Target, an SRPBCC family protein from Actinomycetota: MKDRIETNRKISATPQAVWEIISDLESMGNLSPENSGGRWEKGVTGVEKGAIFRGKNKNGFRQWSTKVLITECEPPKKLSFSLRVGGKEWCEWSYQIDAVEDGCVVTESWIDMRTKLQEKIGWLVSGVSDRASHNLKNMEATLENLALLAESK

Starting minibinder: DEDEDEDEESDEPIVLPPGERREYIKKFRKLSKLYRPIIKEMKAAGEITEIIIRLHRQFVRVFLRQMRRLGVDPEEVERQRKELEEALQ

Co-folded model of the target and the binder:
Amino acid sequence: MKDRIETNRKISATPQAVWEIISDLESMGNLSPENSGGRWEKGVTGVEKGAIFRGKNKNGFRQWSTKVLITECEPPKKLSFSLRVGGKEWCEWSYQIDAVEDGCVVTESWIDMRTKLQEKIGWLVSGVSDRASHNLKNMEATLENLALLAESK
Amino acid sequence: DEDEDEDEESDEPIVLPPGERREYIKKFRKLSKLYRPIIKEMKAAGEITEIIIRLHRQFVRVFLRQMRRLGVDPEEVERQRKELEEALQ
């Protein structure tokens, strides 16, 4: 069974305003405690299904790069991407934006697809032994930062 | 896909207070002990593919680099290298 964690937040901004922030992966360092942004690969100029983005991450003295594939892109409602190493999926990130009266509810989800081998490699690289708890905390911070940015527009 | 930012693996020594350094070294030793049975079990189950070999090589390379960056004695680094490589053999 794959582990799934998620958290959500009501944001007093339009789905489109939220979409513009989360879909700007190059600026993700403004939202995520662990991710520092990155860049699109080869001829890609923005988010679209099938695009590959190279992200940069940090935790203390550890820094690492990841390649992620956009798996779902339905503006302004849904953005999903998977992290893959050597042709094997490690996890999937997902943002769902649901319109409500006076704003939207944003749900952030993380699905862990790692084998035991991948968990140990991940621990070595990132320093995180309890990835689910660490990610939940970072996900809550990300949604809080997203709300601050979107609501100040 | 060549990118100078792709080389996020630093060779620079990790500078930490002595007690913290010792704790990280303990954690890395424990990680090696947890990792080796996993790869051995996969080998015994016939699950070693080319993808798994690449992931194992990545683990060994990064693990040894971090041990060196933390200032671990070269004899121990070599012992760890042998043990990790033998786990796949």

All structures and binding outcomes here are model predictions, so experiments might show something different.

## Round 1: E8I+F63W

What does E8I+F63W do to the interaction with the target?

It is predicted to loosen it relative to the starting design, which stays the baseline. The binder's loop residue E8 lies against target W64 and S65, and its F63, in helix 2, meets target L124. The variant cannot be placed reliably on the target, so its contacts are unknown, and neither mutation can be blamed alone.

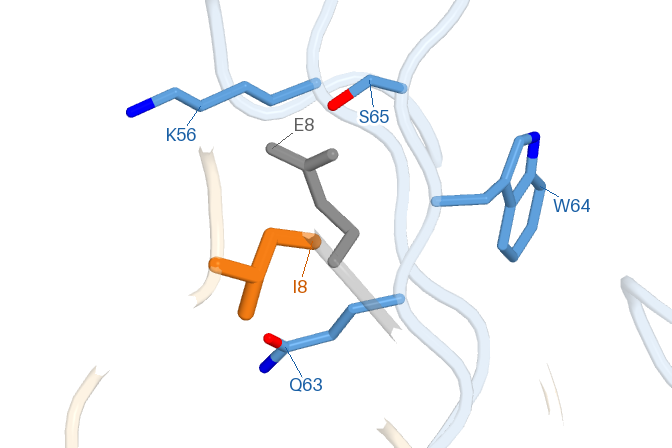
E8I near target K56, Q63, W64 and S65, with the old side chain gray, the new one orange and target residues blue. Here and below, any dashes link polar atoms that lie close in one sampled model; the discussion ignores those that don't recur across predictions.

## Round 2: I38Y

Does binding go up, go down or stay flat with I38Y?

Down, by prediction, and I38 stays. From binder helix 1, it nestles among target K116, L117 and K120. A larger, more polar tyrosine may fit poorly there, though the variant's position is too uncertain to show this.

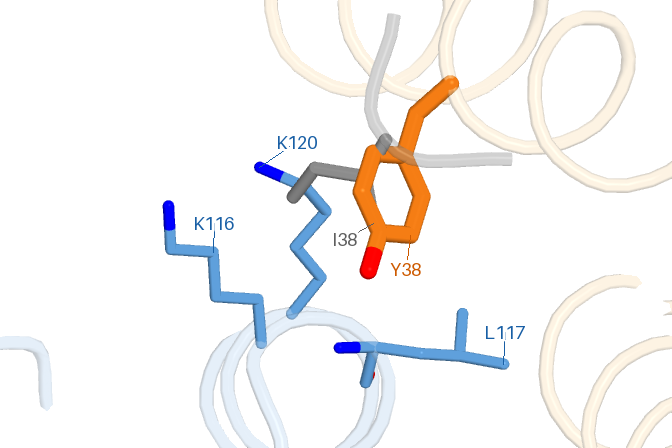
I38Y beside target K116, L117 and K120.

## Round 3: R54L

Is R54L positive, negative or null for affinity?

Negative, the model suggests, so it is dropped. The binder's R54, in helix 2, only grazes target G86. Leucine gives up a charge and a side chain that can donate hydrogen bonds, but so faint a contact, with no dependable placement of the variant, leaves the loss unexplained.

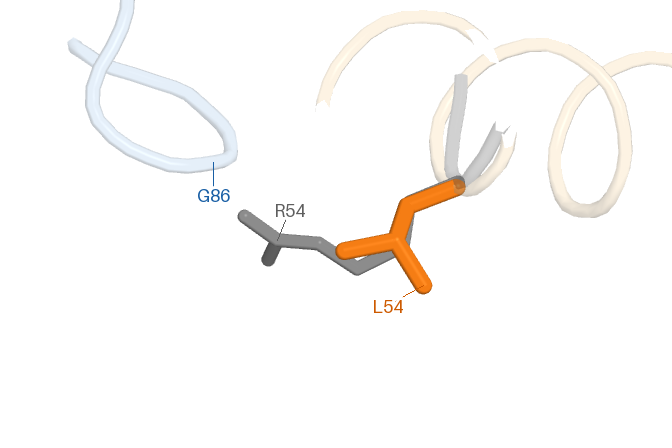
R54L near target G86, with the variant laid onto the baseline's pose.

## Round 4: L31G

Briefly, how does L31G affect binding?

It impairs predicted binding, and the baseline stands. L31, in binder helix 1, rests against target K120, W123 and L124. No trustworthy arrangement emerges for the variant. Glycine removes the hydrophobic side chain and tends to destabilize helices, and either effect could account for the result.

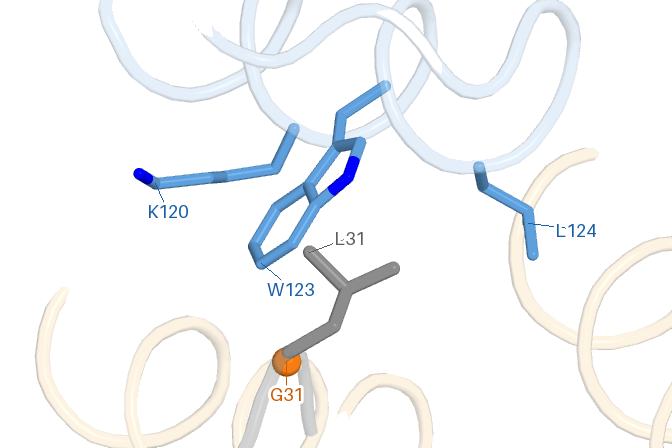
L31G overlaid on the baseline's pose, with target K120, W123 and L124.

## Round 5: I52V

What happens to the interaction with I52V?

It loosens in the model, so I52 is kept. This residue in binder helix 2 touches target L117, as do binder Y35, I38, I39 and M42. Valine is one carbon shorter and may leave a gap in that cluster, although the variant's own contacts cannot be established.

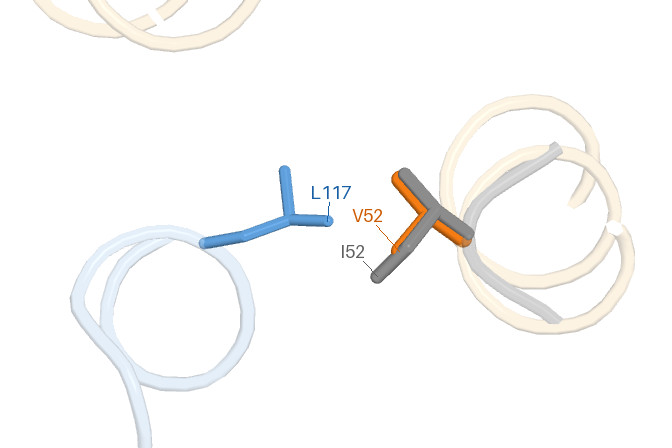
I52V beside target L117, with the variant superimposed on the baseline's pose.

## Round 6: E6H+I14L

Up, down or flat: where does E6H+I14L take binding?

Predicted binding goes down, and neither mutation is kept. Both sit in the binder's opening loop, where E6 has no stable partner and I14 leans on target F61. Losing a negative charge or reshaping the hydrophobic contact could matter, but the variant has no reliable placement and the two effects cannot be separated.

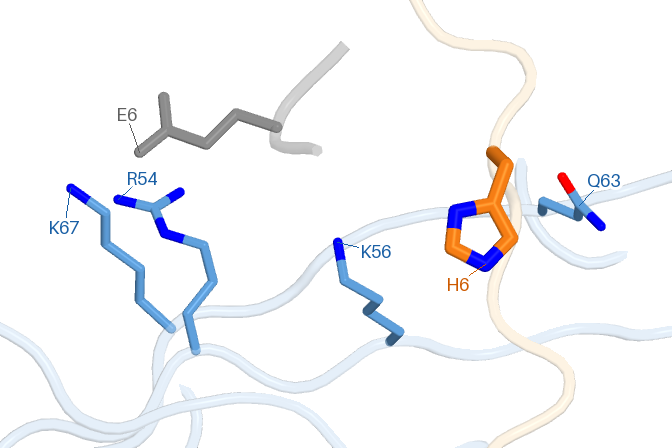
E6H laid onto the baseline's pose, near target R54, K56, Q63 and K67.

## Round 7: L31V+L34K

How does L31V+L34K rate for affinity: positive, negative or null?

Negative, as computed, leaving the baseline unchanged. In binder helix 1, L31 contacts target K120, W123 and L124, while L34 lies on W123. Valine shortens the reach of one position, and lysine may put a positive charge near target K120. Either could hurt, but the modelled complex is too uncertain to tell.

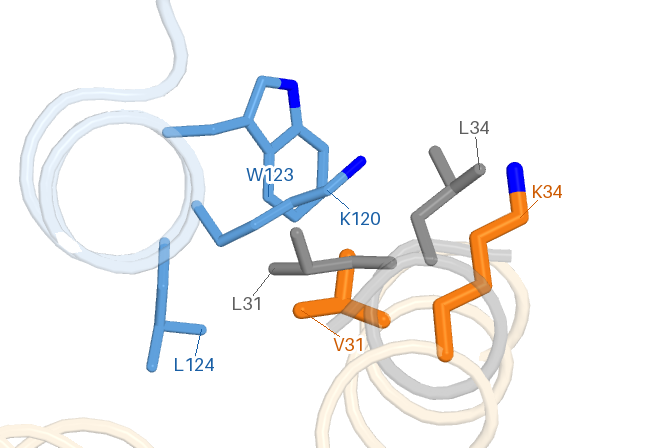
L31V+L34K with target K120, W123 and L124.

## Round 8: L34E

In short, what does L34E mean for binding?

It improves predicted binding and joins the baseline. Binder position 34 trades a hydrophobic contact with target W123 for a salt bridge to target K120. Binder K27 now lies against W123, and binder I51 reaches target K88. The gain plausibly comes from pairing opposite charges while keeping the tryptophan covered.

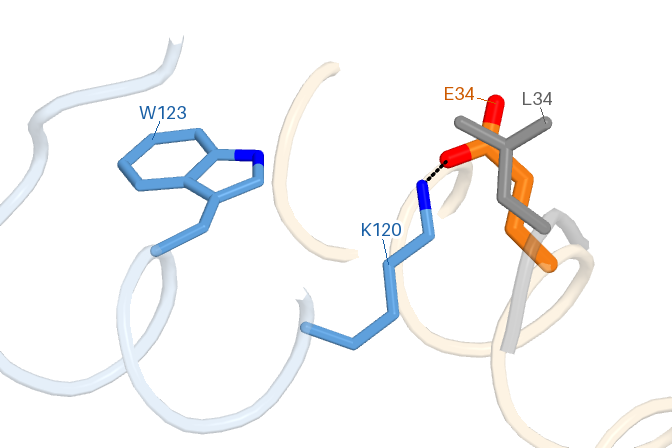
L34E beside target K120 and W123.

## Round 9: Q66R

What does Q66R do to the interaction?

Nothing notable: the predicted interaction holds, and the baseline keeps Q66. This glutamine in binder helix 2 only brushes target F61. Arginine lies along target F61 and R62 and hydrogen-bonds to the backbone of target L124 and V125. It also brings its positive charge close to that of R62, which may cancel the benefit.

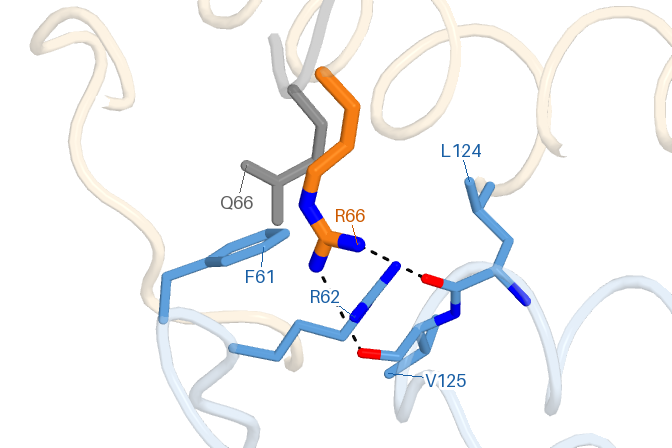
Q66R among target F61, R62, L124 and V125.

## Round 10: Q58F

Is binding up, down or flat with Q58F?

Up, in the model, and the mutation is carried forward. Q58, in binder helix 2, hardly reaches target V85, whereas phenylalanine settles against target I121 and V125. An aromatic ring probably suits this nonpolar patch better than a polar amide. Elsewhere, binder E8 gains a salt bridge to target K56, and binder R54 loses a hydrogen bond to the backbone of target G86.

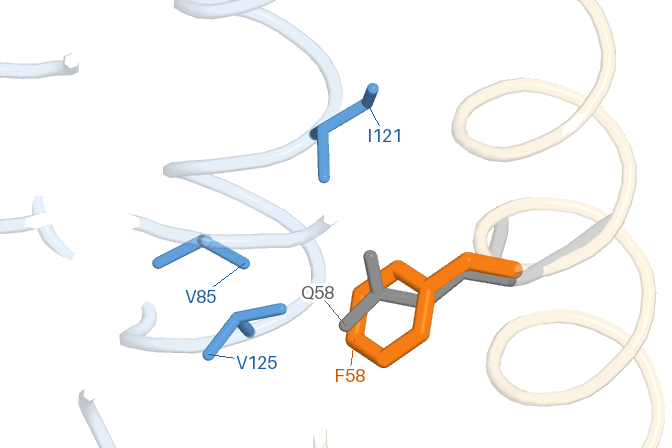
Q58F with target V85, I121 and V125.

## Round 11: I51W

Does I51W count as positive, negative or null for affinity?

Null, by prediction, so I51 stays. In binder helix 2, isoleucine touches target K88, and tryptophan extends that contact to target G86. The salt bridge from binder E8 to target K56 is lost. Extra bulk here seems to bring no net benefit.

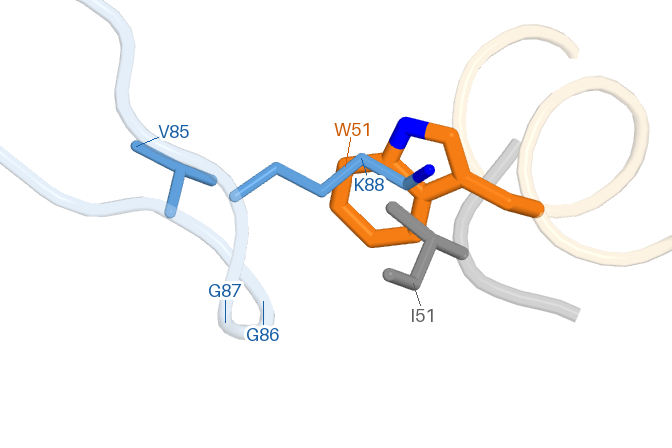
I51W beside target V85, G86, G87 and K88.

## Round 12: F28L

Briefly, what is the effect of F28L on binding?

It improves modelled binding and enters the baseline. F28, in binder helix 1, contacts target W123 and L124, and leucine keeps only W123. However, binder Y24 gains contacts with target R62 and W123, including a hydrogen bond to R62. The smaller side chain may let its neighbour settle closer to the target.

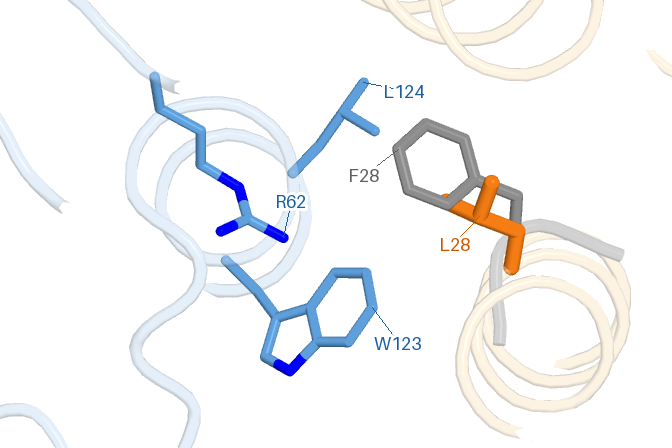
F28L near target R62, W123 and L124.

## Round 13: I14W

How does the interaction respond to I14W?

It is predicted to hold steady, and I14 remains. Either side chain in this binder loop rests on target F61. With tryptophan, binder L16 also reaches F61, and binder Q66 hydrogen-bonds to target R62 and touches target L124. Binder E4 loses its salt bridge to target R54, so gains and losses may balance.

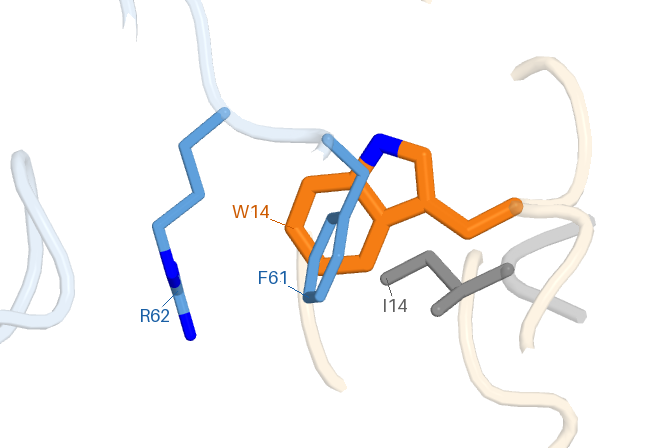
I14W beside target F61 and R62.

## Round 14: I51T

Up, down or flat: how does I51T affect binding?

Flat, as computed, and the baseline is unchanged. Threonine keeps the binder's contact with target K88, while the salt bridge between binder E4 and target R54 disappears. Since both a large aromatic and a small polar residue are tolerated, position 51 seems to depend little on a close hydrophobic fit.

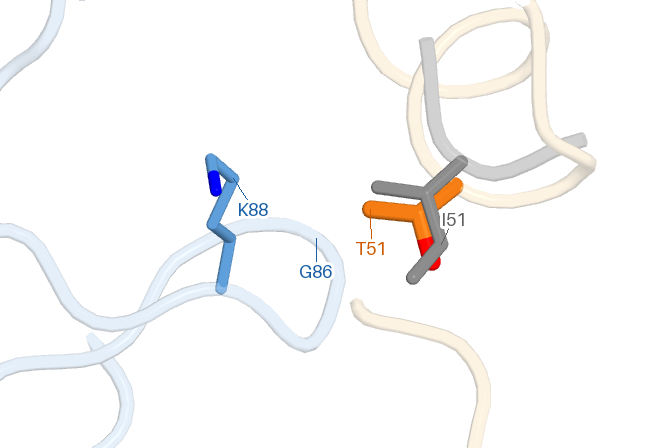
I51T next to target G86 and K88.

## Round 15: I51E+Q66R

Is I51E+Q66R positive, negative or null for affinity?

Positive, the model suggests, and both mutations pass into the baseline. Where binder I51 rests on target K88, glutamate only skims target G86, G87 and K88. Binder R66 keeps glutamine's hydrogen bond to the backbone of target L124 and adds contact with target F61, despite the like charge of target R62 nearby.

Binder E6 now pairs backbone to backbone with target S65, touches target V85 and hydrogen-bonds to the backbone of target G86. Binder E4 loses its salt bridge to target R54, and binder Y24 stops leaning on target R62. Q66R alone is neutral on an earlier baseline and I51E is not tested alone, so the credit belongs to the pair.

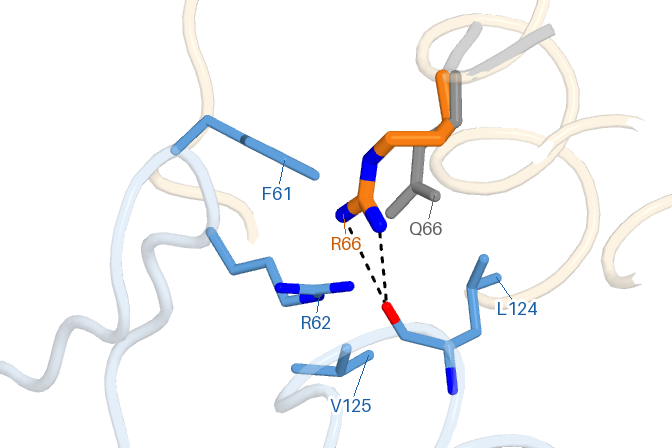
Q66R with target F61, R62, L124 and V125.

## Round 16: E9D+R66S

In brief, what does E9D+R66S do for binding?

It impairs predicted binding and is set aside. The binder's loop residue E9 lightly touches target F61, R62 and Q63, while aspartate finds no lasting partner. Serine at binder position 66 gives up target F61 and the hydrogen bond to target L124, which it merely grazes.

Binder E6 also loses its bond to target G86, and binder E8 its contact with target W64 and bond to S65. Binder Y24 and L28 regain target R62 and W123, respectively. Losing arginine's reach is a plausible cause, but E9D may contribute.

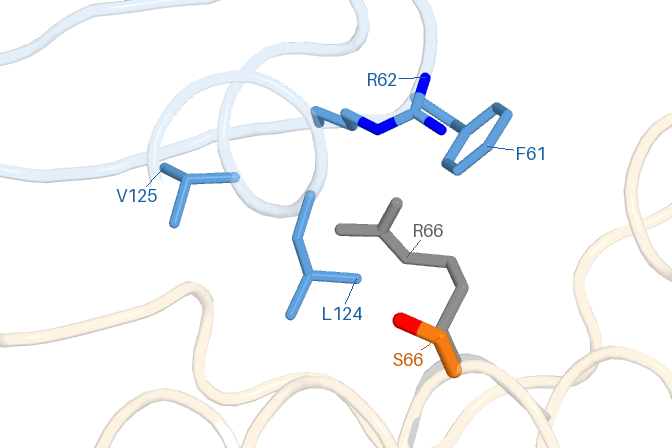
R66S near target F61, R62, L124 and V125.

## Round 17: Y35W

What does Y35W do to the interaction with the target?

It is expected to loosen it, so Y35 stays. In binder helix 1, tyrosine contacts target L117, and tryptophan spreads onto target K120 and I121 as well. Binder L28 regains target W123, but binder E6 loses its backbone pairing with target S65 and its links to V85 and G86. The larger ring may shift the binder, gaining local contact at the loop's expense.

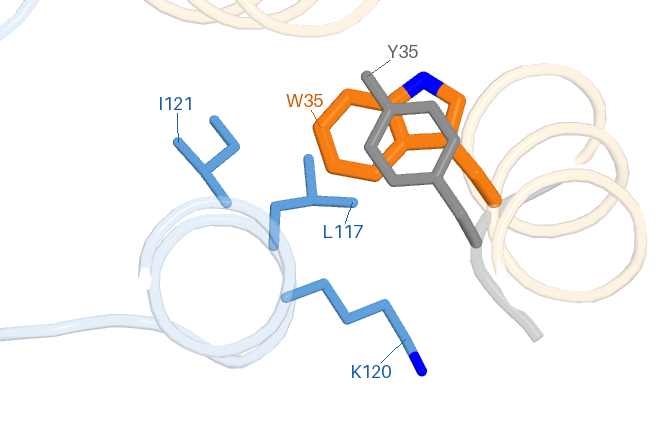
Y35W beside target L117, K120 and I121.

## What the predictions favor

The best design of the series comes from round 15 and carries F28L+L34E+I51E+Q58F+Q66R. Its predicted binding is far better than that of the starting design, and its interface is modelled with confidence.

Its sequence: DEDEDEDEESDEPIVLPPGERREYIKKLRKLSKEYRPIIKEMKAAGEITEEIIRLHRFFVRVFLRRMRRLGVDPEEVERQRKELEEALQ

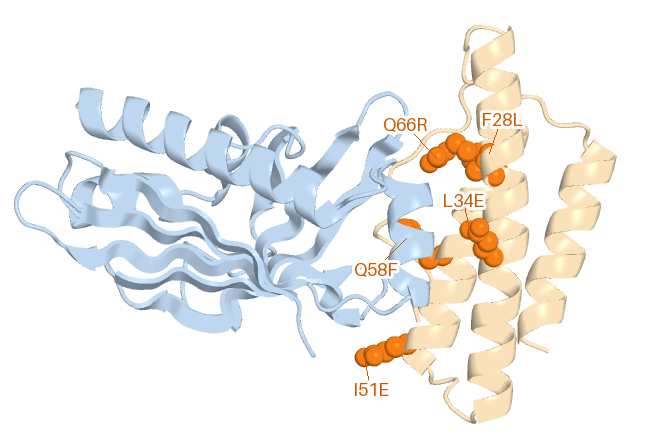
The whole final complex, with the target pale blue, the binder pale orange and side chains that differ from the start as orange spheres.

The predictions favor a hydrophobic face against the target helix bearing L117, I121, W123, L124 and V125. Binder Y35, I38, I39, M42 and I52 surround target L117. Binder L55, F58 and F59 cover target I121, with the ring of F58 also reaching V85 and V125. Binder L31, F59, V62 and F63 meet target L124, while binder Y24, K27 and L31 cover target W123. At binder position 28, leucine is preferred to phenylalanine.

Around this core, the models favor polar partners. Binder E34 pairs with target K120, and the acidic loop residues D5, E6 and E8 run along the target strand around S65. Arginine at binder position 66, reaching target F61 and the L124 backbone, is favored in combination with glutamate at 51.

The predictions argue against removing the side chain at binder position 31, shortening I52, enlarging Y35 or I38, or replacing binder R54 with leucine. Extra bulk at binder positions 14 and 51 brings no computed gain, so a larger side chain is best judged by what happens across the whole interface.